The target is an ATPase BadF/BadG/BcrA/BcrD type domain-containing protein.

Target sequence: MIFAGVDVGSMSAEAVLFDGEKILAHSTIVVKPNPLQSATIVMDTVLAESGLTYDDVTYCVSTGYGRERIPFAQHDVSEISCHGKGAVWAIPSIKTVIDIGGQDSKVIRVDANGDMDDFVMNDKCAAGTGRFLEGIAKTFHLHVSDLGVLALNGTDPAPINSICTVFANFDVMCMLAEGQTKENIAYGVSNVLARRIFGLVSKVGLVEDVCITGGVAKNQGVVRSLEDIMEVPIQKLPVDSQIVGALGAALFACQRYENLQEKNKAEAN

Starting nanobody: QLQLVESGGGLVQAGGSMRLSCAASRNIFSLDIGWHRQAPGKQRELVAKIDYDGTRYADSVKGRFTISRDNTKNTVYLQMNSLKVEDTAVYYCAAKNGGGEWGYWGQGTQVTVSS

Predicted complex (target, then binder):
């Protein structure tokens, strides 16, 4: 049996095919203006790569911003639930999931089944998200992917204390003009993001083990700054951190299908 | 563990207004919260929903009902204007569980619209 998860976020879309034991295929794109278009592209990609068709998919769950507009999905689940489910499947000891997305960030506390116990989310201000990092990378005339390496090469983090993305960018420009190194500025920027995420962690309560999901999980400077302020290690996911939402949706597809089969057996008797 | 408690129901004349409140026992920011109603002899129906994407309304209440929330008070509201006799029902606050089902329910509050 083949289960599918489709995550249509505000910035990226993902699809995962899952056979009940392992991931068969996954795909990620930058979103298109229409959520259905985004979902169709990622789903078509994973089906084609696996030699499958839509008819081969036993059950499909959608998640993310666009989840209610996906007609080939049989059910939708919030991305918060899906990140929790996916993270615990990947590392069963996870109790805290830090999801740093492009436009929002969430801290999710989960039980042993990956079911959500509690969560907190920042507002849609860019502070504490991947968009904050993208803005800073543009100031350096760099790709956002370069910031982690720069930060790790820093020795003394620049003192960036702004609580707003606009003010933090201004501080960076002033420090560059004053001759501060890019490495120490990138380290200071990593610390600003980590402090904002730790504020969310403190509201939900930190319980080990901890992982980080989303594209920002790939920035090792941010990971280091988070580990430093939390005083606990962040577990490295054995799957691409960006597909965890779609993986969680595929796991819910599997779980929901099984529950429906058990309900049908009970009613037949 | 999420507990939901409705308040604000009662008797109102047709054309009148009423505001229902749903107090949550914990943080409801970005939760899928909905108001459902059940008239005597009818099936329970969703009338308004709020999540992090926005709000949605049943066609029978569009333009008359407004769902909103105050995340600092963990409270969801249903402002009901231009009430009609057919709006008479028990109104329930509900939240979706992790699996996307309406798994958490309040006890309900009666709204009666007299002609």

Every structure and binding outcome here is a prediction from a modeled interface, not a measurement.

Q: Numbering the nanobody sequentially, N27 in CDR1 has no lasting target contact, and G100 in CDR3 grazes the target's H75 and D76. Suppose N27I+G100N is introduced. What happens to binding?

A: It is predicted to weaken, so the starting design remains the incumbent, the best so far. The variant cannot be placed reliably on the target, leaving no contacts to explain the loss, and neither substitution can be blamed alone.

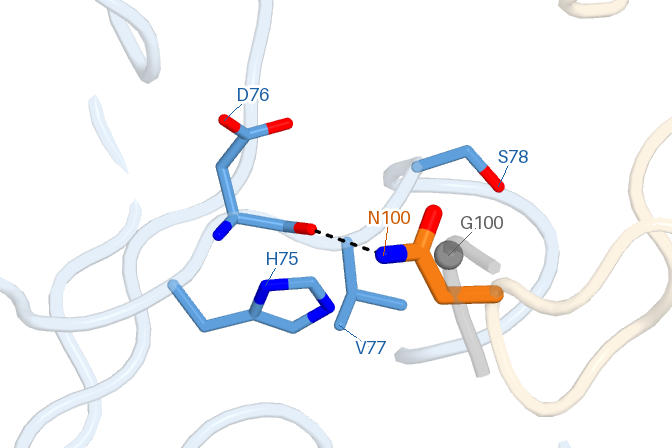
G100N beside target H75, D76, V77 and S78, with the old residue gray, the new one orange and the target's residues blue. Only one of the repeated predictions is pictured each time, with dashes for its possible hydrogen bonds; only those that persist from model to model count as bonds in the text.

Q: R26 in CDR1 only brushes the target's D117. What's R26Y likely to do to binding?

A: Diminish it, by prediction, and the incumbent stays. Again the binding geometry is uncertain. A positive arginine may suit the acidic target residue better than a neutral ring does.

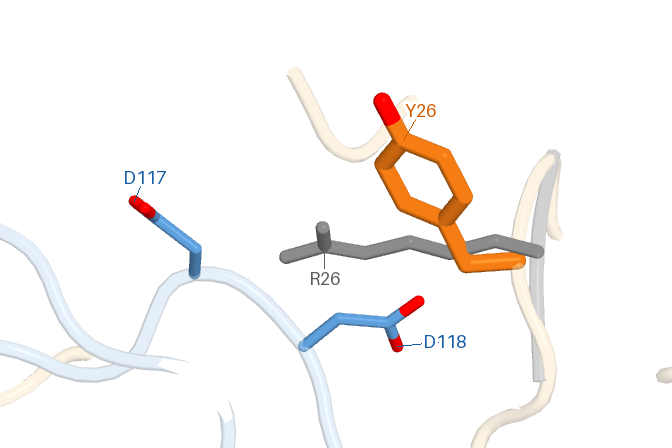
R26Y near target D117 and D118, with the variant laid onto the earlier design's pose.

Q: K49 in CDR2 forms a salt bridge with the target's E68. Rank K49Y against the incumbent: which binds more strongly?

A: The incumbent is predicted to, and it is kept. The variant settles into no dependable pose. Tyrosine cannot supply lysine's charge, which plausibly accounts for the loss.

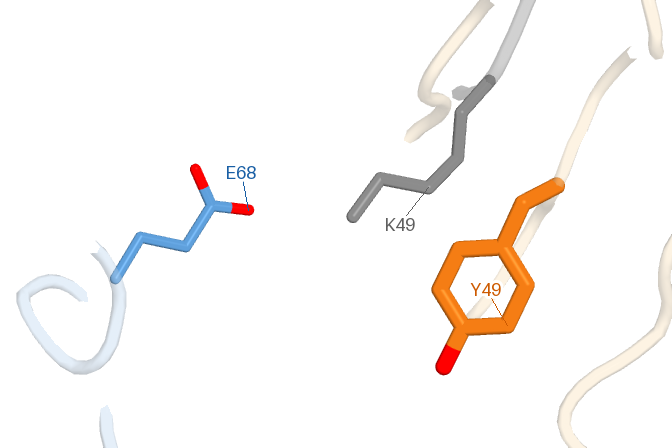
K49Y beside target E68.

Q: S30 in CDR1 rests against the target's F119. Suppose the next step is S30P. How would binding respond?

A: It is predicted to improve, and S30P is carried forward. Proline lies against both M116 and F119 of the target. Its nonpolar ring probably suits this greasy patch better than a hydroxyl, and it may stiffen the loop. The gain comes even though binder K49 now sits near the target's similarly charged R67.

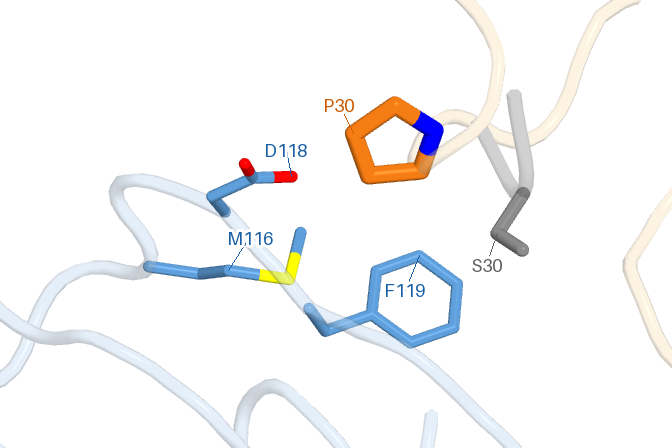
S30P with target M116, D118 and F119, the old binder laid onto the new pose.

Q: G98 in CDR3 hydrogen-bonds through its backbone to the target's S81. What's G98D likely to do?

A: Enhance predicted binding, so it joins the incumbent. Aspartate keeps the backbone bond, adds hydrogen bonds to target S81 and the backbone of M116, and nestles against those residues and D115. These additions apparently outweigh having the target's negative D115 so close.

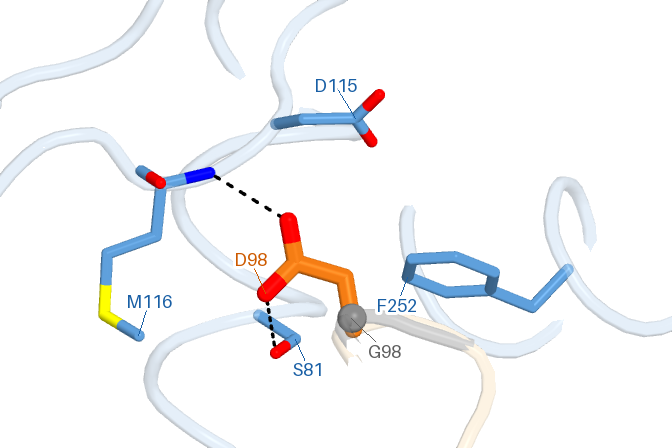
G98D among target S81, D115, M116 and F252.

Q: In CDR2, K49 pairs with the target's E68, while D53 leans on target Y65 and forms a salt bridge with R67. Which binds more strongly, K49L+D53L or the incumbent?

A: The incumbent is computed to be stronger and stays. Neither leucine holds a target contact, and the pose shifts. Binder F29 trades target M121 for F119, binder P30 trades I80 and M121 for M116, and binder Y52 picks up I80. Losing the salt bridges is a likely cost, though this step cannot separate the substitutions.

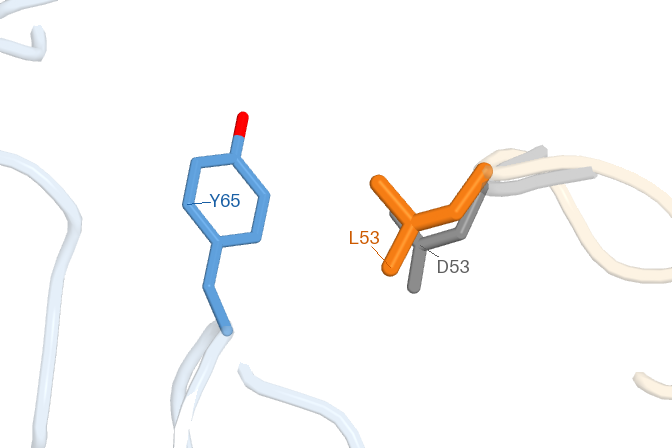
D53L near target Y65, with the old binder laid onto the new pose.

Q: Suppose K49I alone is introduced, replacing the CDR2 lysine that pairs with target E68. What happens to binding?

A: It is expected to weaken, and the substitution is dropped. Isoleucine finds no lasting partner. Binder P30 and Y52 rearrange their contacts as in the previous step, and binder L31 leaves target F119. With tyrosine, leucine and isoleucine all appearing in poorer variants, position 49 seems to need its positive charge.

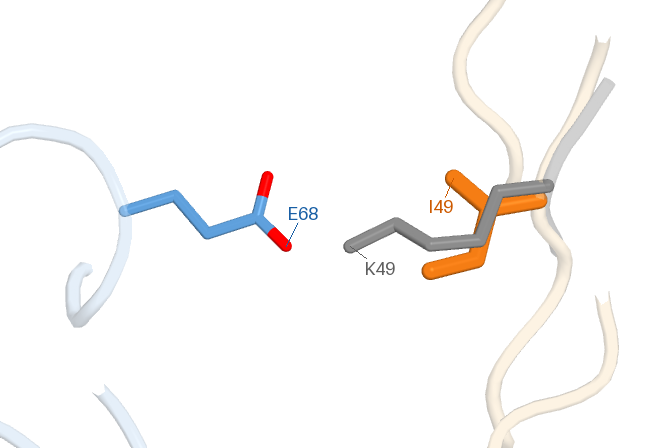
K49I beside target E68.

Q: Y52 in CDR2 hydrogen-bonds to the target's E79 and lies against both it and M121. What's Y52H likely to do to binding?

A: Next to nothing, the prediction says, so tyrosine stays. Histidine keeps the contact with target M121 and bonds to target D104 instead. Either one hydrogen bond stands in for the other, or neither contributes much.

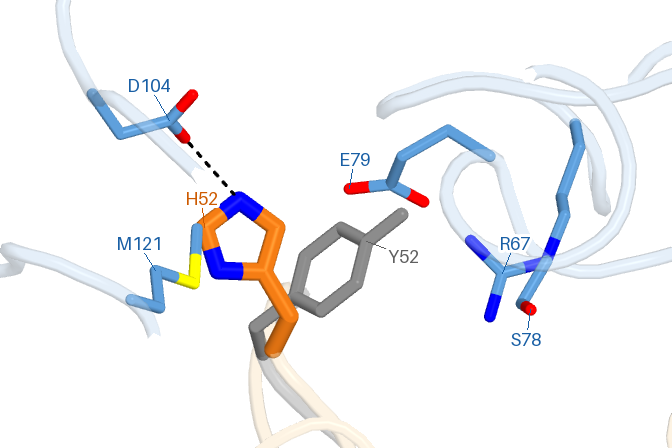
Y52H among target R67, S78, E79, D104 and M121.

Q: D51 and D53 in CDR2 both form salt bridges with the target's R67. D51 also sits near the negative target E68, and D53 touches target Y65. How does D51N+D53H rank against the incumbent?

A: The variant is predicted to bind more strongly, and both substitutions are kept. H53 stays against target Y65 and gains a hydrogen bond to E79, while N51 only skims R67 and E68. Binder F29 gains target F119 as binder L31 loses it, and binder P30 leaves target M121. The new bond and reduced repulsion from E68 may together repay the lost salt bridges, but neither substitution can be credited alone.

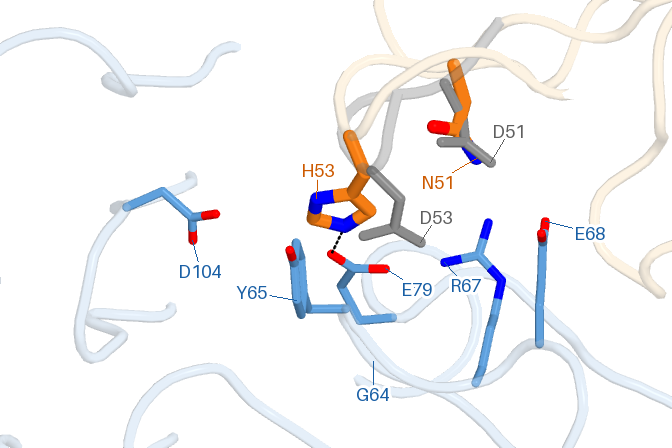
D51N+D53H with target G64, Y65, R67, E68, E79 and D104.

Q: E101 in CDR3 lies along R256, on a target helix, and forms a salt bridge with it. Suppose E101R is introduced. What would binding do?

A: It is predicted to weaken sharply, so glutamate stays. The new arginine puts a positive charge beside target R256, and binder F29 loses target F119. Turning attraction into repulsion is the likely cause.

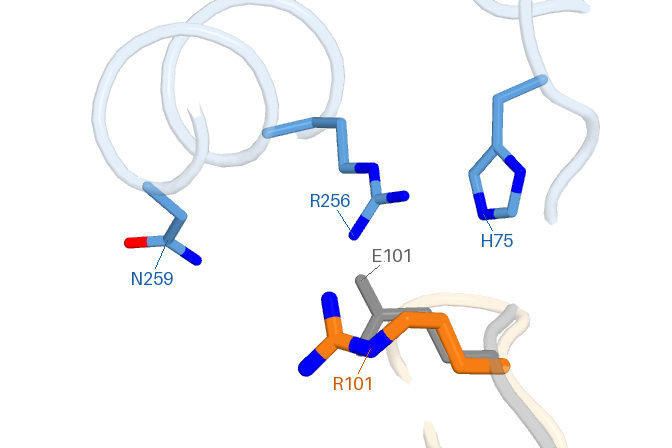
E101R near target H75, R256 and N259.

Q: D32 in CDR1 makes a salt bridge with the target's R67, close to the negative E68 next door. What's D32S likely to do?

A: Greatly diminish predicted binding, leaving the incumbent in place. Serine makes no sustained target contact. The salt bridge seems to be worth far more than any relief from repulsion.

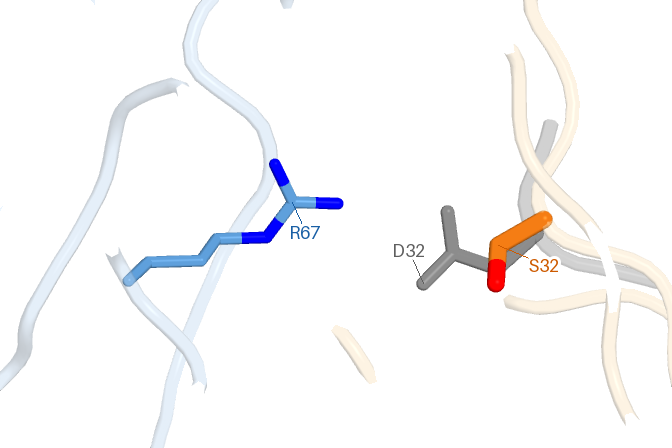
D32S beside target R67.

Q: D32Y puts a large aromatic residue in place of that same partner of target R67. Does the variant or the incumbent bind more strongly?

A: The incumbent, by a wide predicted margin, so aspartate stays. Tyrosine hydrogen-bonds to target E68, but the salt bridge is gone, and binder F29 loses target F119. Small and large neutral residues both fare badly, which points to charge as the requirement.

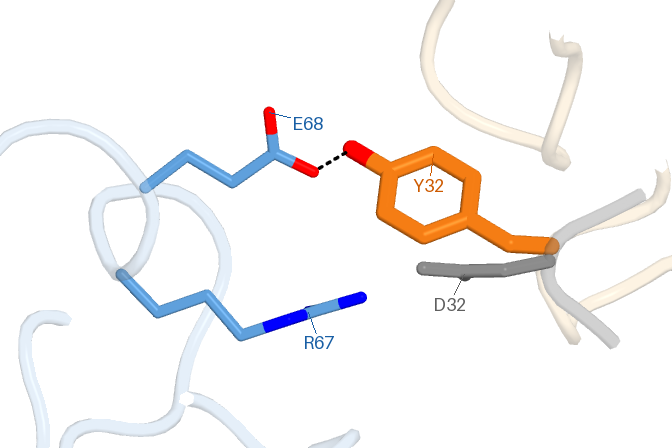
D32Y beside target R67 and E68.

Q: F29 in CDR1 sits against F119 and M121 on a target strand. Suppose F29I is introduced. What happens to binding?

A: It is predicted to improve, and this variant becomes the incumbent. Isoleucine touches the same residues, so the contacts do not explain the gain. A smaller, branched side chain may simply fit more comfortably.

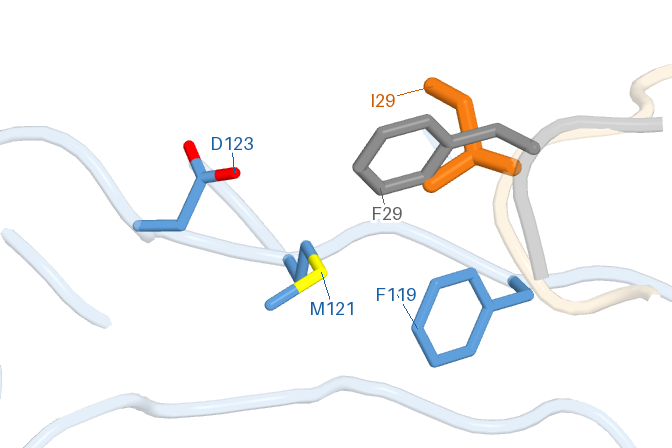
F29I with target F119, M121 and D123.

Q: Y52 in CDR2 now hydrogen-bonds to the target's E79 and touches its I80, K106 and M121. What's Y52I likely to do to binding?

A: Enhance it, by prediction, and the substitution is kept. Isoleucine retains only target M121, while binder P30 gains contact with target I80 and binder D98 settles against target S81. A compact nonpolar residue may let the other loops seat better. Together with histidine's neutral result, this suggests that a hydrogen bond here is dispensable.

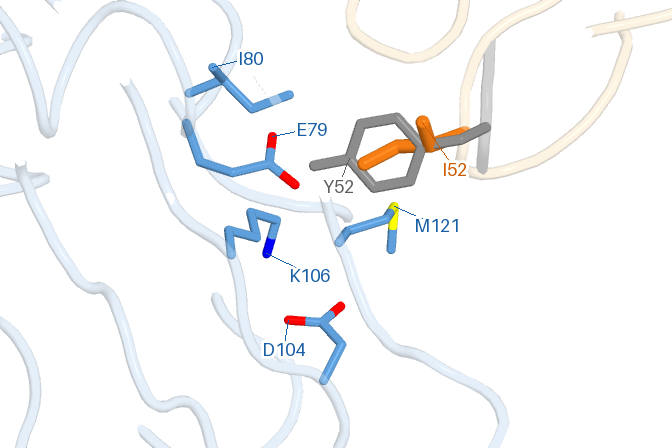
Y52I among target E79, I80, D104, K106 and M121.

The best design overall carries F29I+S30P+D51N+Y52I+D53H+G98D. It is predicted to bind far better than the start, with a confidently modeled interface.

Final sequence: QLQLVESGGGLVQAGGSMRLSCAASRNIIPLDIGWHRQAPGKQRELVAKINIHGTRYADSVKGRFTISRDNTKNTVYLQMNSLKVEDTAVYYCAAKNDGGEWGYWGQGTQVTVSS

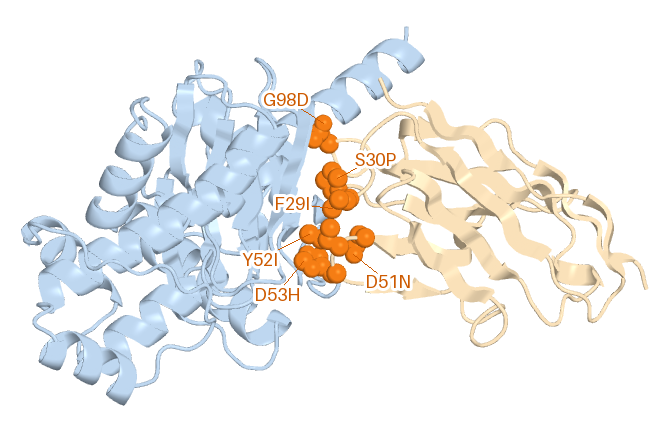
The final complex, with the target pale blue, the binder pale orange and the side chains that differ from the start as orange spheres.

The predictions favor a binder that matches this target's charges position by position: an acid at 32 for target R67, a base at 49 for target E68, and an acid at 101 for target R256. Binder R56 and K96 also form salt bridges, with target E68 and D76 respectively, though no step tests them.

Against the target's nonpolar I80, M116, F119 and M121, the predictions favor compact hydrophobic residues: isoleucine at 29 and 52, and proline at 30. Hydrogen bonding suits other spots, with aspartate at 98 reaching target S81 and histidine at 53 reaching target E79, the latter supported only alongside asparagine at 51.

The changes to avoid most are removing the charge at 32 and reversing it at 101. Uncharged replacements at 49 are also disfavored, as are R26Y and the N27I+G100N pair. Not every salt bridge needs preserving, however: binder D51 and D53 give theirs up together, and predicted binding improves.